# Tuning a nanobody against a bacterial four-helix bundle

The starting design is a 118-residue nanobody that lies against the helices of its target, a four-helix bundle protein from bacteria. Every structure and every change in binding described here comes from a computer model, not from measurement.

Target sequence: MKITKFQDLEIWQLAIDLVILVYKLSNGVKFTRDFGLRDQVRRAVVSIVSNIAEGFEMNNNNDFIRFLRIAKGSTGEVKTQLIIAWRLNYISEAEFKDVLAKLDMLSLKIGKFISYLLSKRKNKEFTTR

Starting nanobody: QVQLQESGGGLVQAGGSLRLSCAASGTLFNVLLEGWYRQAPGKERELVAGIILGRVIAYADSVKSRFTISRDNAKNTVYLQMNSLKPEDTAVYYCAAFLLGDVLEQYWGQGTQVTVSS

A model of the two together, with the target as the first chain:
């Protein structure tokens, strides 16, 4: 399937909501003073959105899958960085559980979309990771 | 500081069309999202159509093929052309612009009522 419009707004809305939430959390009093971790987590969460957008614009399923896998990897990077922030007491347990639930949901939805695209590949001979 | 002004809402019969406009008071930089949300009574505000990272257009499944988002850069205005309107499209429509910076800035219009009668 040639994907000329990415119309799963759930993925876009959840990714955008995560960017908003991560910027808010990383602007907390302790968190914002850790310039290194703050910058890293902000880059990682924006990378989720930008890689989905990059893959969509390539207009073929193989490239889209490649960028979606990069985006899914970035969800893991954000998760690791927020675990660090939580252990450093930059964010509360309630805040951490909330953002982690949203990250896990986004990762799952990206994974399901990758599986959908793999099922539509014309000359699939190998499982890709 | 950016201000967003919506116009174009109103009452329309099912099957009809409306065009919403959202004029920004200045040029937007580092845009994460520019687009339209809607909120029906008793429901959460939902993204309807958006221009993501200034590049990618996305639509809610419920409005796909019926709504078209576009931008006039010279006027700093985003449009939502709504065709084949249905009663379930009845909501307050908000334009939004989310900008990346040292803080993430969320700008919202005041909202414009769209009512689709059967």
């Amino acid at each position: 399937m040639k994907i000329t419009k990415f119309q799963d707004l759930e993925i876009w809305q959840l990714a955008i909501d995560l960017v908003i939430l991560v910027y808010k959390l990383s602007n907390g009093v302790k968190f914002t003073r850790d310039f290194g971790l703050r910058d890293q987590v902000r880059r990682a969460v924006v990378s989720i959105v930008s890689n989905i957008a990059e893959g969509f614009e390539m207009n073929n399923n193989n490239d889209f899958i490649r960028f979606l896998r990069i985006a899914k990897g970035s969800t893991g990077e954000v998760k690791t960085q927020l675990i660090i922030a939580w252990r450093l007491n930059y964010i509360s347990e309630a805040e951490f559980k909330d953002v982690l639930a949203k990250l896990d949901m986004l990762s799952l939805k990206i994974g399901k979309f990758i599986s959908y695209l793999l099922s539509k590949r014309k000359n699939k001979e190998f499982t890709t990771r | 500081q950016v201000q967003l002004q919506e116009s174009g809402g109103g009452l329309v019969q099912a099957g009809g069309s409306l065009r919403l406009s959202c004029a920004a008071s200045g040029t937007l930089f580092n845009v994460l999202l520019e687009g339209w949300y809607r909120q029906a009574p008793g429901k959460e505000r939902e993204l309807v159509a958006g221009i993501i990272l200034g590049r990618v257009i996305a639509y809610a499944d419920s409005v796909k093929s019926r709504f078209t988002i576009s931008r006039d850069n010279a006027k700093n205005t985003v449009y939502l052309q709504m065709n084949s309107l249905k009663p379930e499209d009845t909501a307050v429509y908000y334009c939004a612009a989310f900008l990346l910076g040292d803080v993430l800035e969320q700008y919202w219009g005041q909202g414009t009522q769209v009512t689709v009668s059967s």

Residues are numbered sequentially along each chain, not by an antibody scheme. The nanobody's CDR3 loop covers target Ile16, Val19, Ile20 and Tyr23 with nonpolar side chains, helped by CDR1, and its backbone hydrogen-bonds to target Arg42. CDR2 stretches from target Trp12 to the acidic Glu54 and Glu57, while framework Leu47 meets target Leu9 and Gln13. Each round changes the nanobody, starting from the best design so far.

## Round 1: I57K

Ile57, in CDR2, only grazes target Phe6. Should the I57K variant bind more strongly or more weakly?

More strongly, by prediction, and the change is carried forward. Lys57 just brushes target Phe56, so direct contacts do not explain the gain. Lysine may simply suit a lightly engaged position near acidic target residues.

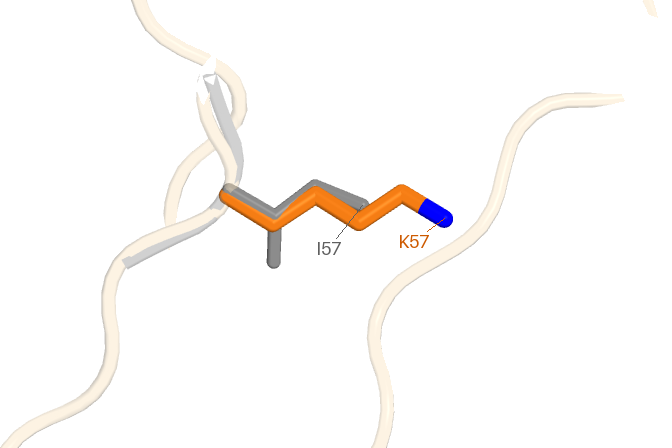
I57K, with no target residue near enough to draw; close-ups show the old side chain in gray, the new one in orange and target residues in blue. The close-ups each come from a single predicted structure, whose polar contacts are dashed; only those that persist from model to model count as bonds in the text.

## Round 2: L53V and F98V

Leu53 in CDR2 rests on target Val49 and Ser50, and Phe98 in CDR3 on target Ile16 and Ile20. If both become valine, do we lose affinity?

Yes, predicted affinity falls sharply, and the pair is dropped. The nanobody shifts, Val53 keeps only target Ser50, and Val98 finds no lasting contact. The shorter side chains probably cannot reach the nonpolar surface, though the blame cannot be divided between them.

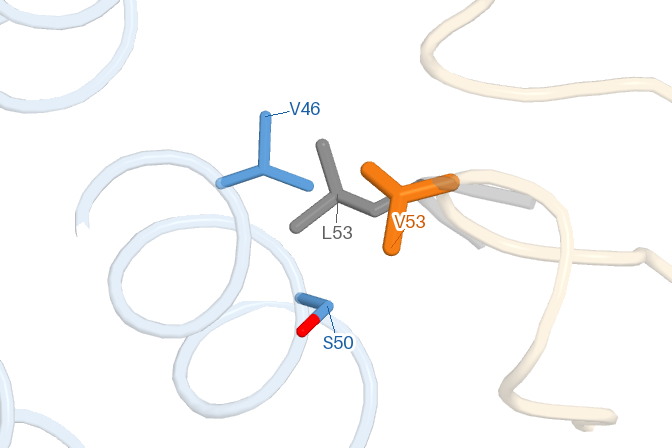
L53V beside target Val46 and Ser50, with the old binder laid onto the new pose.

## Round 3: L104S

Leu104 in CDR3 sits against target Val19, Ile20 and Tyr23. Is L104S likely to reinforce the interaction?

No, the model has it badly undermined, so leucine stays. The variant has no reliable placement on the target. Small, polar serine is presumably a poor cover for this greasy patch.

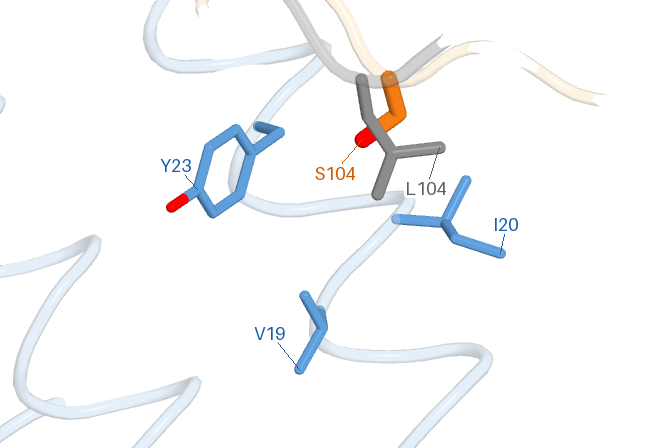
L104S with target Val19, Ile20 and Tyr23.

## Round 4: G101I

Gly101 in CDR3 lightly touches target Tyr23 and Arg42. Is the G101I variant a stronger or a weaker binder than the best design so far?

A far weaker one, as modelled, and it is discarded. The model cannot settle on how it docks. A bulky, branched side chain may crowd the loop or distort its backbone.

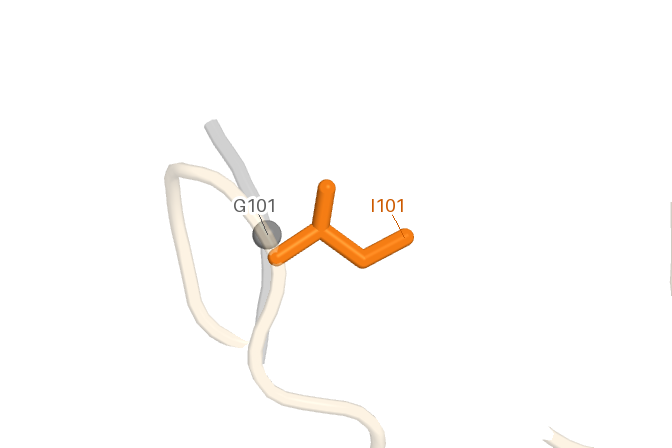
G101I laid onto the earlier design's pose, with no target residue close enough to show.

## Round 5: G101E

The same Gly101, at the edge of target Tyr23 and Arg42, now becomes acidic. Would I regret ordering G101E?

Probably, since predicted binding gets much worse, and glycine remains. Glu101 skims target Tyr23 and forms no salt bridge with Arg42. The loop seems to pay for a larger side chain without gaining a charge pair.

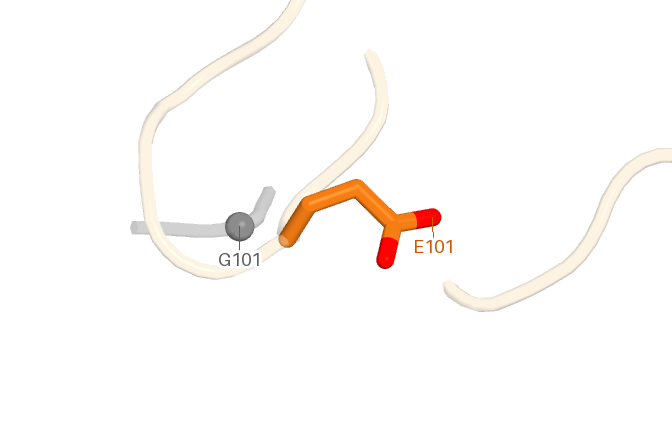
G101E, with no target residue within drawing range.

## Round 6: R55W and Y59W

In CDR2, Arg55 forms a salt bridge with target Glu54, while Tyr59 hardly meets target Leu9. With tryptophan at both positions, is binding stronger or weaker?

Much weaker in the model, so neither is kept. Trp55 lies against target Ala53, Glu54 and Glu57, and Trp59 remains marginal. Losing a positive charge beside two glutamates is a plausible cause, but this pair does not isolate it.

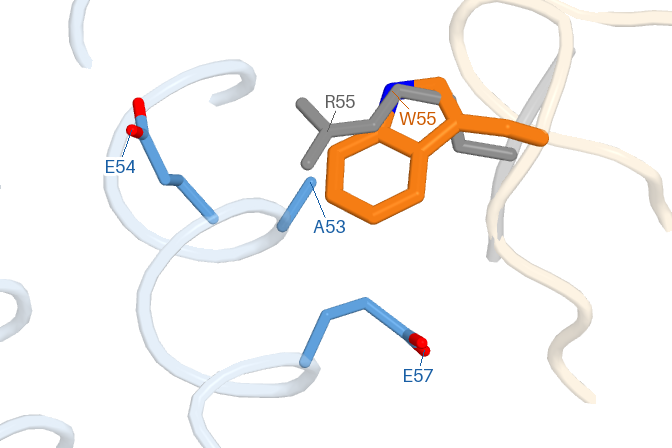
R55W with target Ala53, Glu54 and Glu57.

## Round 7: I52G and V103P

Ile52 in CDR2 leans on target Trp12, and Val103 in CDR3 grazes target Tyr23 and Asn27. If we make I52G and V103P, does affinity suffer?

Yes, computed affinity drops steeply, and both are rejected. No dependable pose emerges. Glycine removes a nonpolar contact and proline constrains the backbone, so either or both could be responsible.

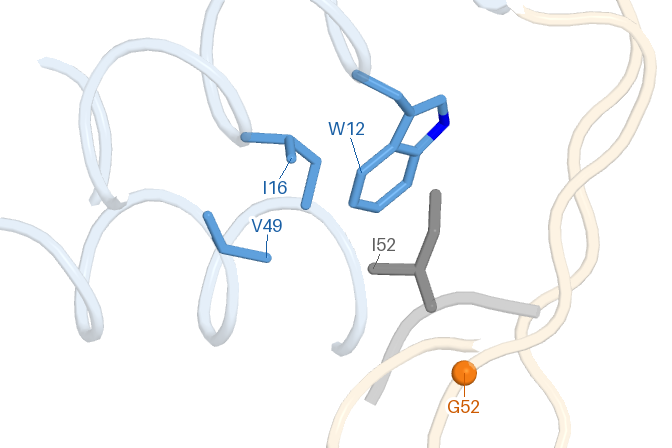
I52G with target Trp12, Ile16 and Val49, the variant laid onto the earlier design's pose.

## Round 8: L104V

Leu104 still covers target Val19, Ile20 and Tyr23. Is valine here likely to reinforce the interaction?

Yes, it is predicted to, and L104V joins I57K in the best design so far. Val104 keeps all three contacts. Nearby, the Gly101 backbone gains a hydrogen bond to target Arg42, Asp102 a salt bridge with target Arg38, and Val103 a contact with target Asn27, although Leu100 leaves target Val46. Unlike serine, valine is nonpolar, and its compactness may let the loop settle closer.

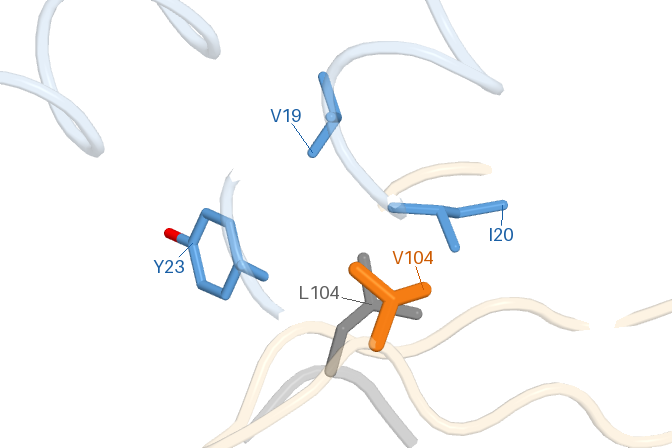
L104V with target Val19, Ile20 and Tyr23.

## Round 9: I52M and V56N

In CDR2, Ile52 contacts target Trp12, and Val56 contacts target Ala53 and Glu57. Do I52M and V56N make a stronger binder or a weaker one?

Neither; predicted binding is about equivalent, and the pair is not adopted. Met52 adds target Ile16, Val49 and Ala53, and Asn56 adds target Glu54. Hydrogen bonds also appear from Tyr37 to target Gln13 and from the Lys57 backbone to target Glu57. Extra contacts need not bring a net gain, perhaps because flexible and polar groups cost something to bury.

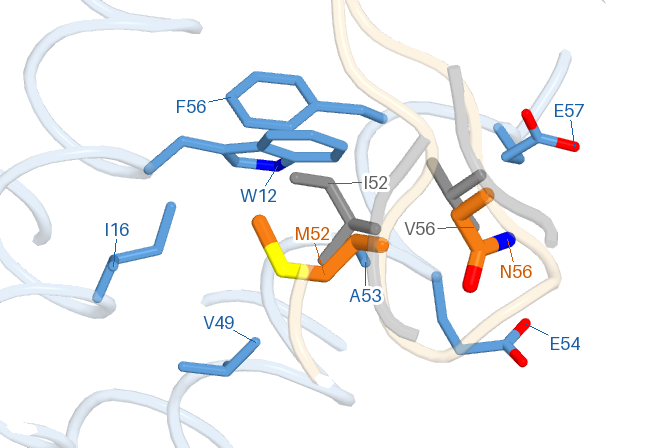
V56N and I52M with target Trp12, Ile16, Val49, Ala53, Glu54, Phe56 and Glu57.

## Round 10: G101A

The Gly101 backbone now hydrogen-bonds to target Arg42. Is G101A an order I would regret?

Not really, as modelled binding is essentially unchanged, though glycine is retained. Ala101 preserves the hydrogen bond. A methyl group apparently fits where isoleucine and glutamate did not.

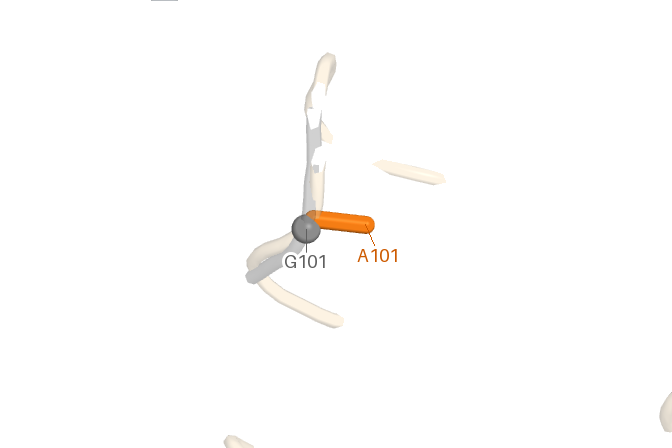
G101A, with no target residue near enough to appear.

## Round 11: V56N and A58V

Val56 lies on target Ala53 and Glu57, and its CDR2 neighbor Ala58 on target Trp12. Which word fits binding after V56N and A58V: stronger or weaker?

Neither; the prediction is about equal, and the pair is set aside. Asn56 adds a hydrogen bond to target Glu57, while Val58 stays on Trp12. Leu53 trades target Val49 for Val46, and Leu33 loses target Ile16, so gains and losses may cancel.

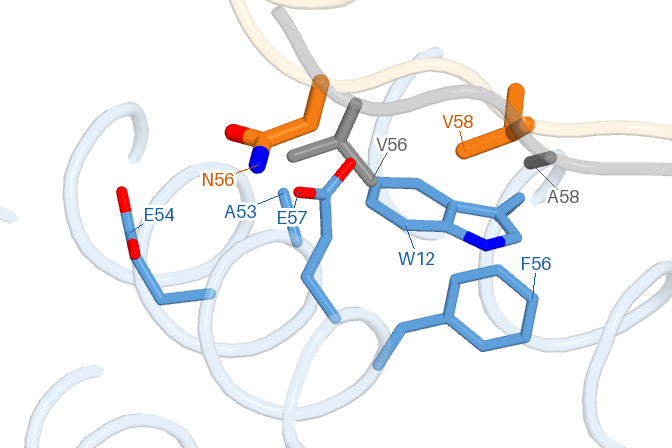
V56N and A58V with target Trp12, Ala53, Glu54, Phe56 and Glu57.

## Round 12: A58V

Ala58, resting on target Trp12, now changes alone. Does A58V cost us affinity?

No, predicted affinity holds about level, and alanine stays. Val58 meets the same tryptophan, and its extra bulk seems neither to help nor to obstruct.

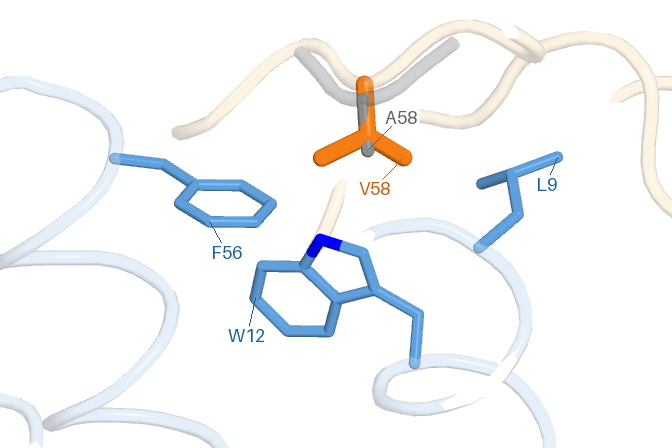
A58V with target Leu9, Trp12 and Phe56.

## Round 13: R55K and V56N

Arg55 pairs with target Glu54, and Val56 touches target Ala53 and Glu57. Are R55K and V56N together likely to reinforce the interaction?

Yes, the model favors them, and both are carried forward. Lys55 keeps the salt bridge, while Asn56 contacts target Ala53, Glu54 and Glu57, hydrogen-bonding to the last. The pose shifts: Leu47 moves from target Leu9 to Trp12 and gains a backbone hydrogen bond to target Gln13, and Ile52 reaches target Ala53. Leu53 loses target Val49, and Asp102 its bridge to target Arg38.

A positive charge beside a hydrogen-bond donor plausibly suits this acidic patch. V56N brought no predicted gain in earlier pairings, but R55K is untested alone, so the credit belongs to the combination.

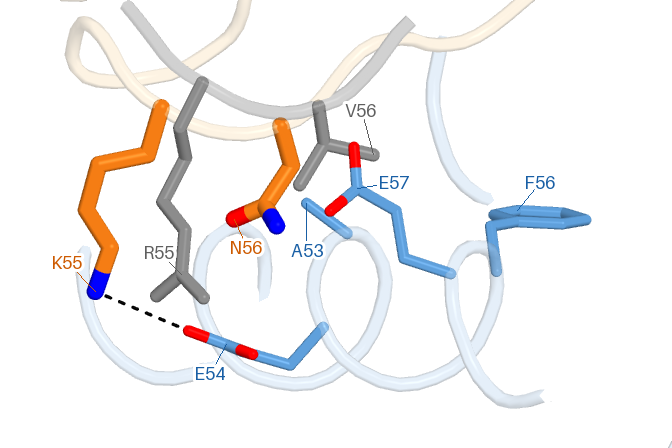
V56N and R55K with target Ala53, Glu54, Phe56 and Glu57.

## Round 14: L53I

Leu53 now nestles against target Val46 and Ser50. Is the L53I variant a stronger or a weaker binder than the best design so far?

A weaker one, by computation, so leucine is kept. Ile53 touches the same two residues, leaving the loss unexplained by contacts. Branching next to the backbone may fit less well here.

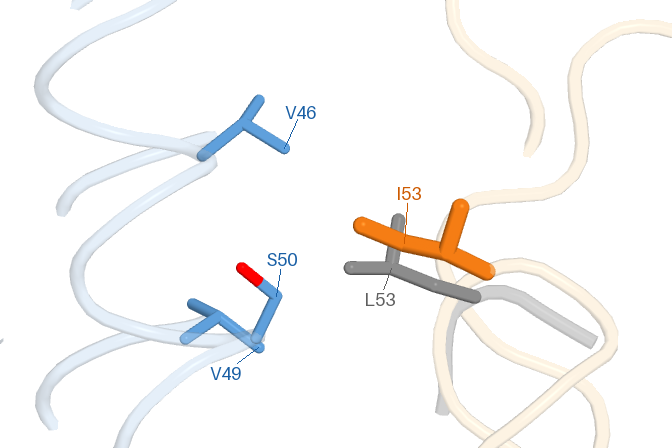
L53I with target Val46, Val49 and Ser50.

## Round 15: G101L

Gly101 still holds target Arg42 through its backbone. Would I be sorry to have ordered G101L?

Probably; binding is expected to worsen, and the change is dropped. Leu101 loses that hydrogen bond and only skims target Tyr23 and Arg42. Asp102 regains target Arg38, but Leu33, Leu47 and Asp61 lose interactions with target Ile16, Gln13 and Glu10, respectively. Bulk here again seems to unseat the loop.

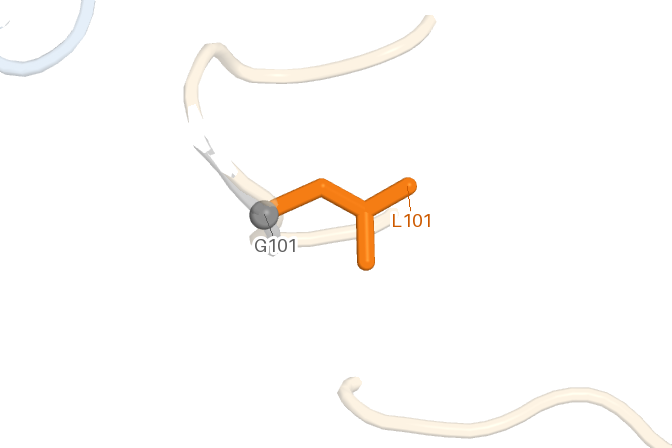
G101L, with no target residue close enough to draw.

## Round 16: L53Y

Leu53 remains on target Val46 and Ser50. With L53Y, is binding stronger or weaker?

Far weaker, the model predicts, and tyrosine is rejected. Tyr53 keeps only target Val46. Asn56 loses its hydrogen bond to target Glu57, and the Asp61 backbone its bond to target Glu10. The ring may be too large, pushing neighboring contacts apart.

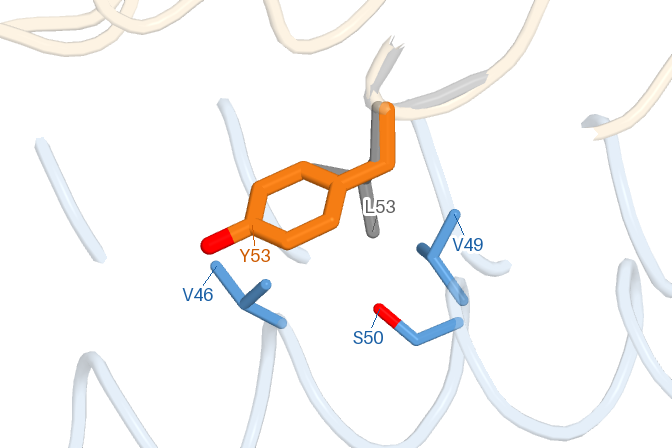
L53Y with target Val46, Val49 and Ser50.

## Round 17: Y59E

Tyr59 in CDR2 makes only glancing contact with target Glu10 and Trp12. If we make Y59E, do we lose affinity?

No, computed affinity is roughly maintained, though the change is not adopted. Glu59 is just as peripheral, which probably explains why such different chemistry matters so little.

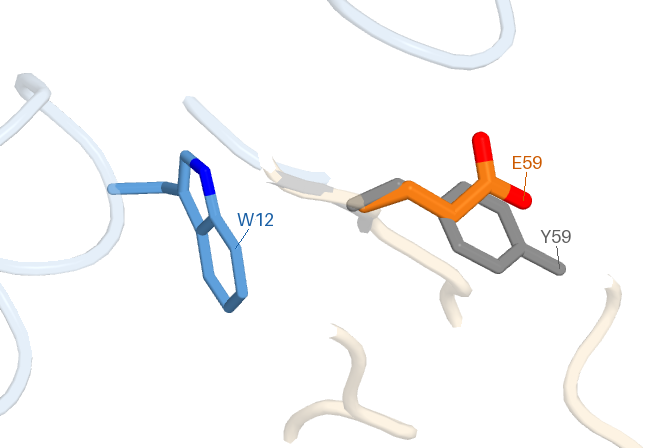
Y59E with target Trp12.

## The final design

The best design overall carries R55K, V56N, I57K and L104V. It is predicted to bind far better than the start, with a confidently modelled interface.

Final nanobody: QVQLQESGGGLVQAGGSLRLSCAASGTLFNVLLEGWYRQAPGKERELVAGIILGKNKAYADSVKSRFTISRDNAKNTVYLQMNSLKPEDTAVYYCAAFLLGDVVEQYWGQGTQVTVSS

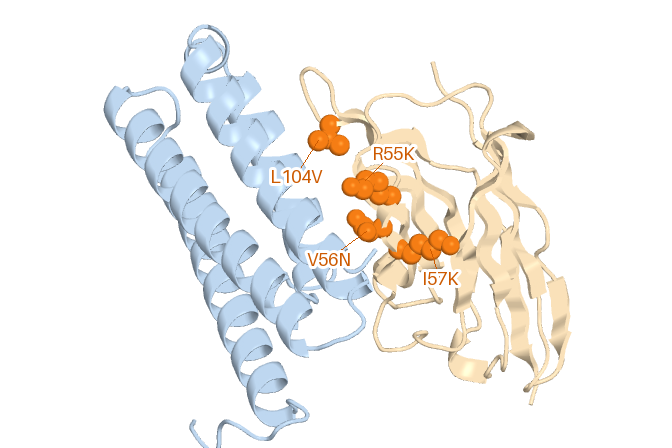
The final complex, with the target pale blue, the nanobody pale orange and side chains that differ from the start as orange spheres.

## What this target wants

The predictions favor nonpolar cover for target Ile16, Val19, Ile20 and Tyr23, supplied by nanobody Leu32, Leu33, Phe98, Leu100 and Val104. At 104, valine is preferred to leucine, and serine is strongly disfavored. Nanobody positions 101 and 102 hold target Arg42 through the backbone, and 101 should be glycine or alanine.

Target Trp12 is met by nanobody Leu47, Ile52 and Ala58, with valine also tolerated at 58. Against target Val46 and Ser50, leucine at 53 outperforms both isoleucine and tyrosine. For target Glu54 and Glu57, the model favors Lys55 together with Asn56, with Lys57 alongside, while position 59 tolerates glutamate.

The predictions argue against bulk at 101 and reshaping Leu53. They also warn, though only from paired changes, against shrinking Ile52 or Phe98, placing proline at 103, or giving up the positive charge at 55.